The starting design is a 70-residue helical minibinder against YwsA, an uncharacterized protein from Bacillus subtilis.

Target: MDQFEAAYESYKARQTTADQENVPSGKEEIIAVRRNEEDNIIAVKTNTGRELDYPTALSEAKSGKLAHVDVFHKYGRDILRSEPDGIKENNLSELPDF

Starting binder: SNEEEYKKLVEKVAEKAGKVMKKKGKELKKEDLEKMPEEDLEYILDAVDNMDKAEAVEIIEEAIEKVKNQ

Predicted starting complex, target first:
């Protein structure tokens, strides 16, 4: 990676994570979910102890900060979902509640 | 086969999305689901599992309107 690309990536990372300056290197994993009375997932908890409401979790998934999930976009809306994986099937709905 | 997998997807969506629609006092007809592309059916399934249920109903109705206008 040449010097200009590295500077640009550092600049973008700083603007994206300025309010989270201590975000660890590598991705965080979702280990639990919070549901409302209709079983809607309204928040997630990461392996680092962070509790993210659903819109924040979507934003972090789009930024590549969350492991084993992707964002499914259609009809002008985003859904956070587990990536299919041939070794194990991690469904957010199967995670424990917190 | 792809046809068998599609039928299984339609049945799964009919069950899960049908329950959500029924809670909102609405009917989900299987014949409308059978007109949808596989990608739309997969999206609806993920929406009813992972999204706010009222928003998922809006998506389902939007998808139905789309197939009825074809």
């Amino acid at each position: 990676m040449d010097q200009f690309e590295a500077a640009y990536e550092s600049y973008k990372a700083r603007q994206t994570t300025a309010d989270q300056e201590n975000v660890p290197s590598g991705k965080e994993e979702i280990i639990a979910v919070r549901r409302n009375e209709e079983d809607n997932i309204i928040a997630v908890k990461t392996n680092t102890g962070r509790e993210l409401d659903y819109p924040t979790a979507l934003s972090e998934a789009k930024s590549g900060k969350l492991a084993h999930v992707d964002v499914f976009h259609k009809y002008g809306r985003d859904i956070l979902r587990s990536e299919p994986d041939g070794i194990k099937e991690n469904n957010l709905s199967e995670l424990p509640d917190f | 086969s792809n046809e068998e997998e599609y039928k299984k997807l339609v049945e799964k969506v009919a069950e899960k999305a049908g329950k959500v629609m029924k809670k909102k006092g609405k009917e989900l007809k299987k014949e409308d689901l059978e007109k949808m592309p596989e990608e739309d059916l997969e999206y609806i399934l993920d929406a009813v599992d992972n999204m706010d249920k009222a928003e998922a109903v809006e998506i389902i109705e939007e998808a139905i309107e789309k197939v009825k206008n074809q």

The binder lays its third and fourth helices across the target's strands and neighboring loops. Its Tyr43 rests against target residues Phe72 through Tyr75 and Ile79, while its acidic side chains pair with the target's Lys74, Arg77 and Arg81. All structures and binding outcomes here come from computation, and none has been measured.

Problem: Binder Asp49, in helix 3, grazes the target's Asp39 and Ile41. What does Asp49Tyr do?

Solution: The variant is predicted to bind worse. It cannot be placed reliably on the target, so a poor fit for the bulky ring is only a guess.

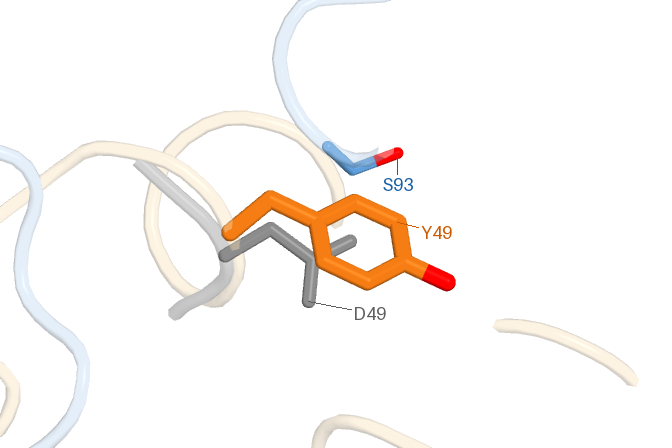
Asp49Tyr near target Ser93, with the old side chain gray, the new one orange and target residues blue. Dashes in these pictures mark polar contacts in a single prediction; the text counts only contacts that most of the models share.

Problem: How does Met51Gly, in the loop between binder helices 3 and 4, fare?

Solution: Predicted binding is slightly improved, and the replacement is kept. Methionine lies against the target's Arg77 and Ile79, whereas glycine only brushes its Asn40 and Tyr54. Binder Asp46 also leaves target Ile79. Since packing is lost, the benefit may come from a loop that turns more easily.

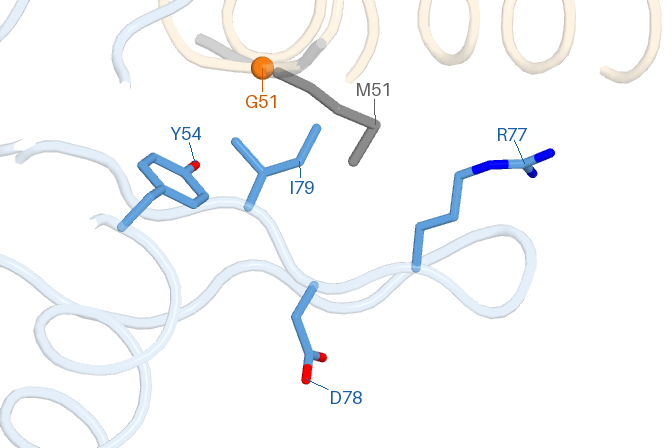
Met51Gly with target Tyr54, Arg77, Asp78 and Ile79.

Problem: With Gly51 in place, what follows from Asn50Phe in helix 3?

Solution: The predicted effect is strongly negative. Binder Asn50 hydrogen-bonds to the backbone of target Leu80 and, through its own backbone, to target Tyr54. The variant has no dependable modelled position; perhaps the rigid ring is too large for this site.

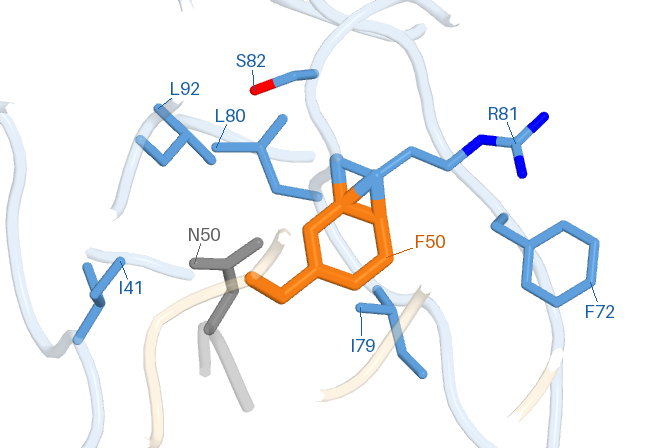
Asn50Phe among target Ile41, Phe72, Ile79 through Ser82, and Leu92.

Problem: What happens with Lys53Ser, in helix 4?

Solution: Predicted binding is greatly reduced. Despite lying near the target's positive Arg35, the lysine hydrogen-bonds to the backbone of target Asp39. Serine may be too short to do so, though its placement is uncertain.

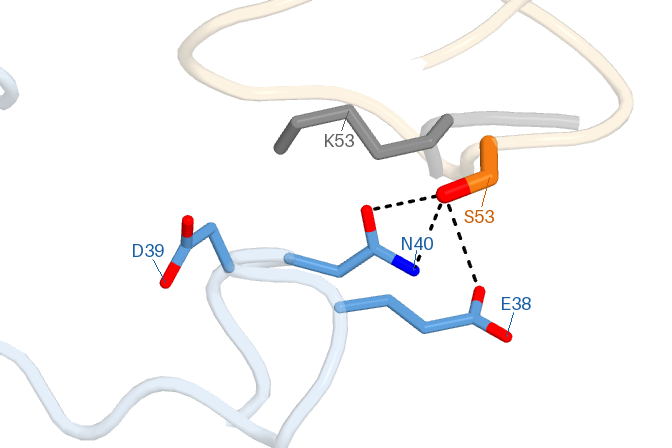
Lys53Ser beside target Glu38, Asp39 and Asn40.

Problem: Binder Lys66, in helix 4, sits near the like-charged target Lys74. How does Lys66Trp compare with the best design so far?

Solution: It is predicted to bind far worse. Removing a repulsion sounds helpful, but no convincing complex emerges, and the contacts do not explain the loss.

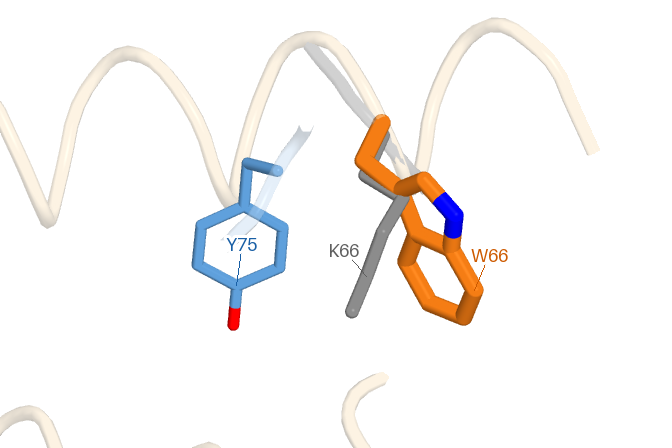
Lys66Trp near target Tyr75, with the old binder laid onto the new pose.

Problem: What is the effect of Asp52Leu in the binder's loop?

Solution: Predicted binding is reduced. Aspartate makes a hydrogen bond to target Asn40 that a leucine side chain cannot form. That may be the cost, although the new arrangement is unresolved.

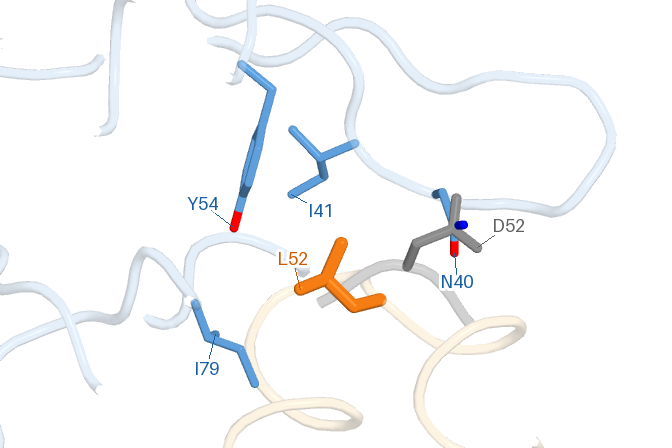
Asp52Leu with target Asn40, Ile41, Tyr54 and Ile79, the old binder overlaid on the new pose.

Problem: What about a small polar residue there, Asp52Thr?

Solution: This step has a large negative predicted effect, and its geometry is unreliable. A hydroxyl apparently cannot stand in for aspartate beside target Asn40, so both replacements suggest that aspartate's charge or shape matters.

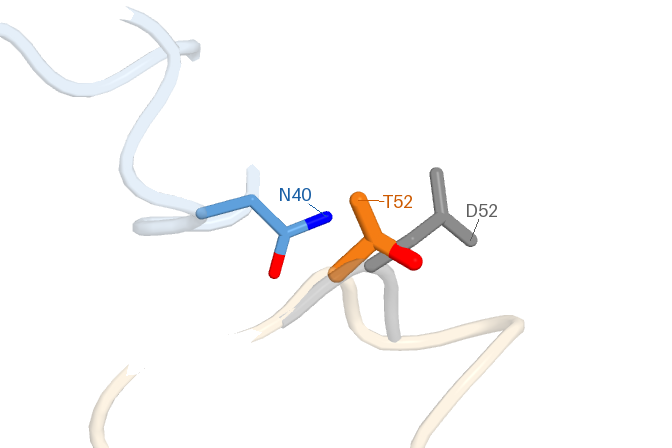
Asp52Thr beside target Asn40.

Problem: Back in helix 3, how does Asp49Gln fare?

Solution: Predicted binding is essentially unchanged, so Asp49 stays. Where aspartate makes only glancing contact, glutamine touches and hydrogen-bonds to target Ser93, and its backbone bonds to target Arg35. Meanwhile binder Glu55 takes over from Glu62 in pairing with target Arg77, and binder Tyr43 loses target His73. The gains and losses may cancel.

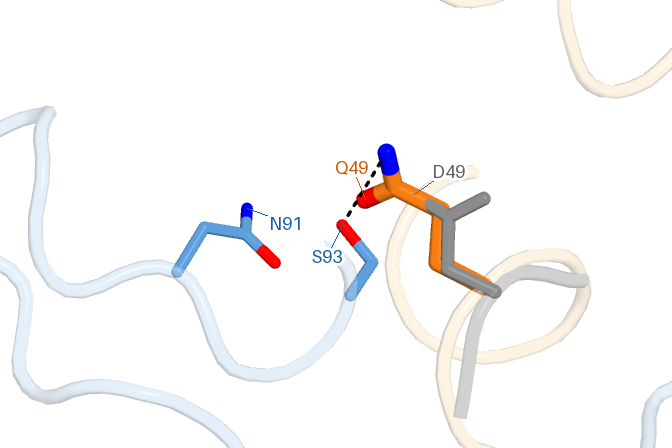
Asp49Gln with target Asn91 and Ser93.

Problem: Binder Ala47, in helix 3, just reaches target Ile79. What does Ala47Val do?

Solution: The design is predicted to bind much worse. There is no trustworthy pose to inspect, but valine's branched side chain may crowd the interface or strain the helix.

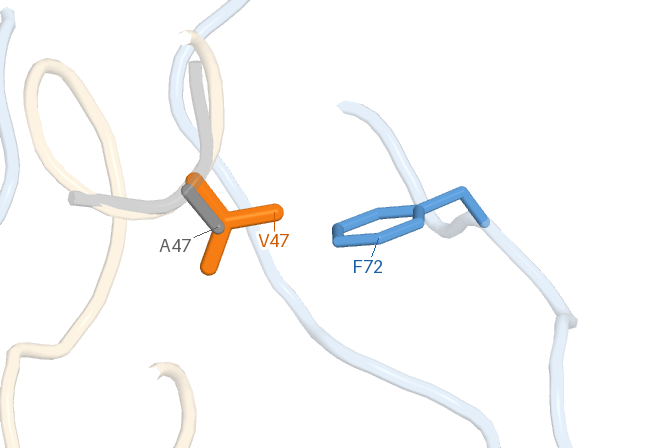
Ala47Val near target Phe72, with the old binder superimposed on the new pose.

Problem: What comes of reversing a charge in helix 3 with Glu39Lys?

Solution: Predicted binding is sharply reduced. Glutamate forms a salt bridge with target Lys74. A lysine would probably turn that attraction into repulsion, though the modelling leaves its position in doubt.

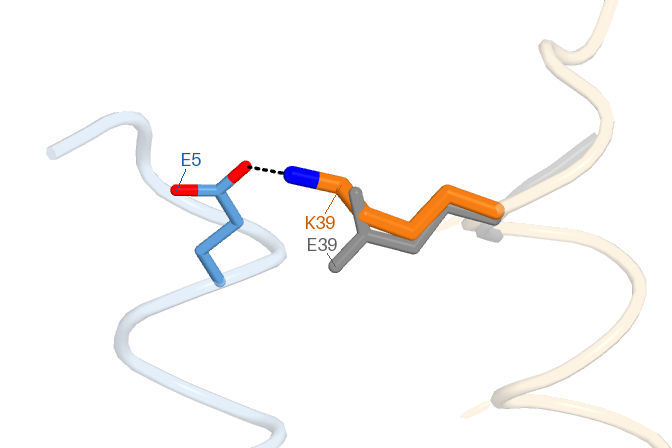
Glu39Lys with target Glu5, the old binder laid over the new pose.

Problem: Does Ile59Leu, in helix 4, alter the prediction?

Solution: The predicted effect is about neutral, and Ile59 remains. Both isomers rest on the target's Tyr75 and Arg77, suggesting that either shape serves. Binder Tyr43 and Asp46 lose packing against target His73 and Arg81, respectively, at little apparent cost.

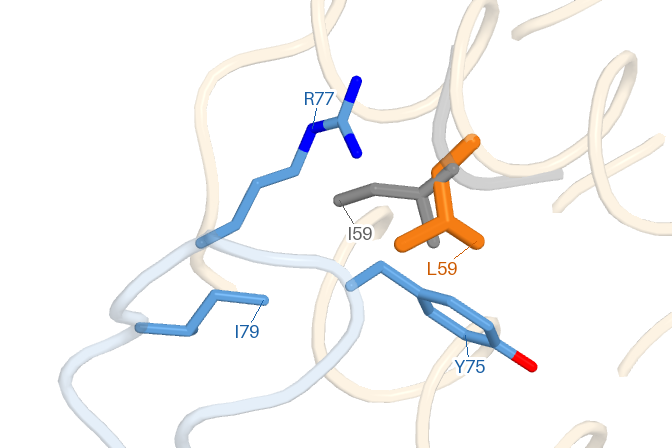
Ile59Leu with target Tyr75, Arg77 and Ile79.

Problem: How does the binder respond to Asn50Ile?

Solution: Predicted binding stays about level, so the replacement is not kept. Isoleucine gives up asparagine's hydrogen bonds but nestles among the target's Ile41, Ile79, Leu80, Arg81 and Leu92. Among other shifts, binder Asp52 loses its bond to target Asn40. Hydrophobic packing seems to offset the polar losses, which points to size or shape as phenylalanine's difficulty here.

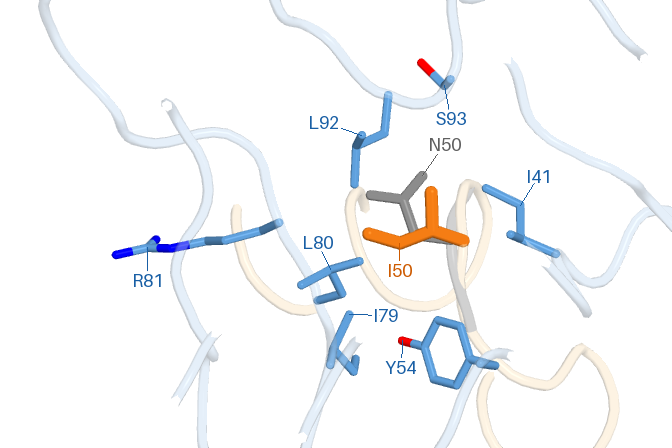
Asn50Ile among target Ile41, Tyr54, Ile79 through Arg81, Leu92 and Ser93.

Problem: Tyr43Phe removes a hydroxyl from helix 3, in the middle of the interface. What results?

Solution: Predicted binding is greatly improved, giving a new best design so far. Tyrosine's hydrogen bonds to the backbone of target Lys74 and Arg77 disappear, yet the ring keeps its packing partners and adds target Arg77. Binder Asp40 now presses against target Tyr75, and binder Ala47 against target Ile79. Burying a hydroxyl costs its bonds to water and constrains geometry, so the plain ring may settle more snugly.

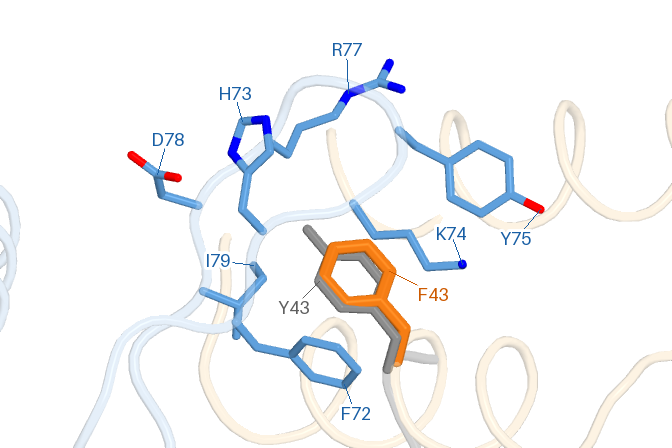
Tyr43Phe with target Phe72 through Tyr75 and Arg77 through Ile79.

Problem: Binder Lys24, in helix 1, has no lasting contact with the target. With Gly51 and Phe43 in place, what does Lys24Tyr do?

Solution: The predicted effect is slightly positive, and the replacement is carried forward. Tyrosine only skims target Glu38, too little to explain the gain clearly.

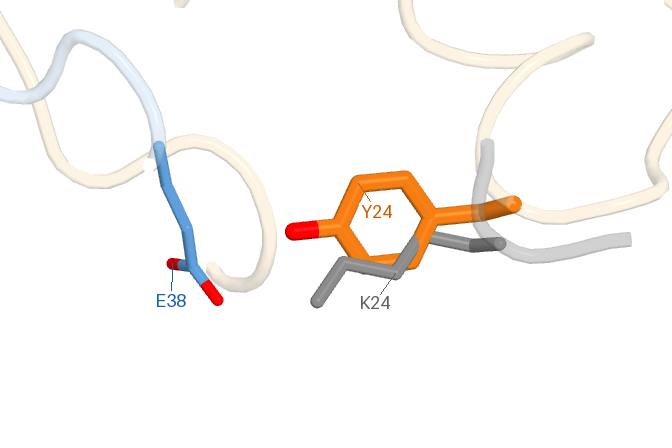
Lys24Tyr near target Glu38.

Problem: What happens when the binder's loop takes Gly51His?

Solution: This variant is predicted to bind far worse than the best design so far. Histidine leans on target Ile79, and new contacts appear elsewhere, but binder Ala47 loses that same isoleucine and binder Asn50 loses target Leu80 and Leu92. As with methionine, a large side chain here may keep its neighbors from seating well.

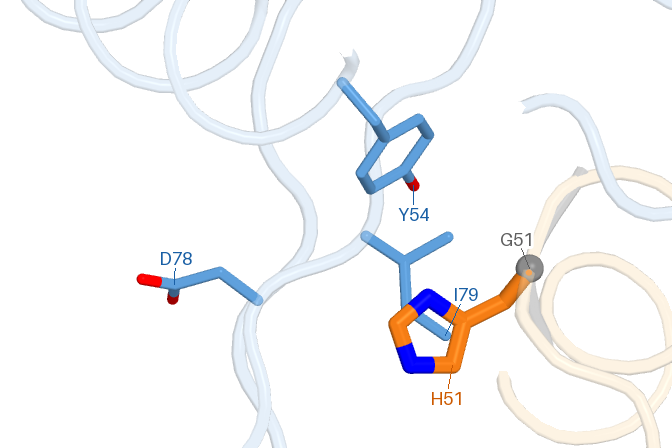
Gly51His with target Tyr54, Asp78 and Ile79.

The best design overall carries Lys24Tyr + Tyr43Phe + Met51Gly. It is predicted to bind far better than the start, with a confidently modelled interface.

Final binder: SNEEEYKKLVEKVAEKAGKVMKKYGKELKKEDLEKMPEEDLEFILDAVDNGDKAEAVEIIEEAIEKVKNQ

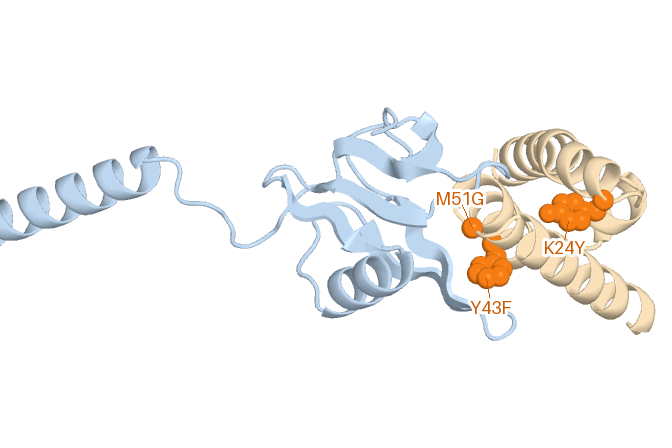
The final complex, with the target pale blue, the binder pale orange and the changed side chains as orange spheres.

Against this target, the predictions favor a hydroxyl-free aromatic ring at binder position 43, lying on the target patch around Phe72 and Ile79. Acidic binder residues surround it: Glu39 and Asp40 for target Lys74, Asp46 for target Arg81, and Glu55, Glu58 and Glu62 for target Arg77.

They also favor keeping the binder small at Ala47 and Gly51 and retaining its Asp52, Lys53 and Lys66, with a slight preference for Tyr24. Binder position 50 accepts asparagine or isoleucine, and 59 isoleucine or leucine. They argue against a positive charge at binder position 39 and bulky rings at 49, 50, 51 or 66.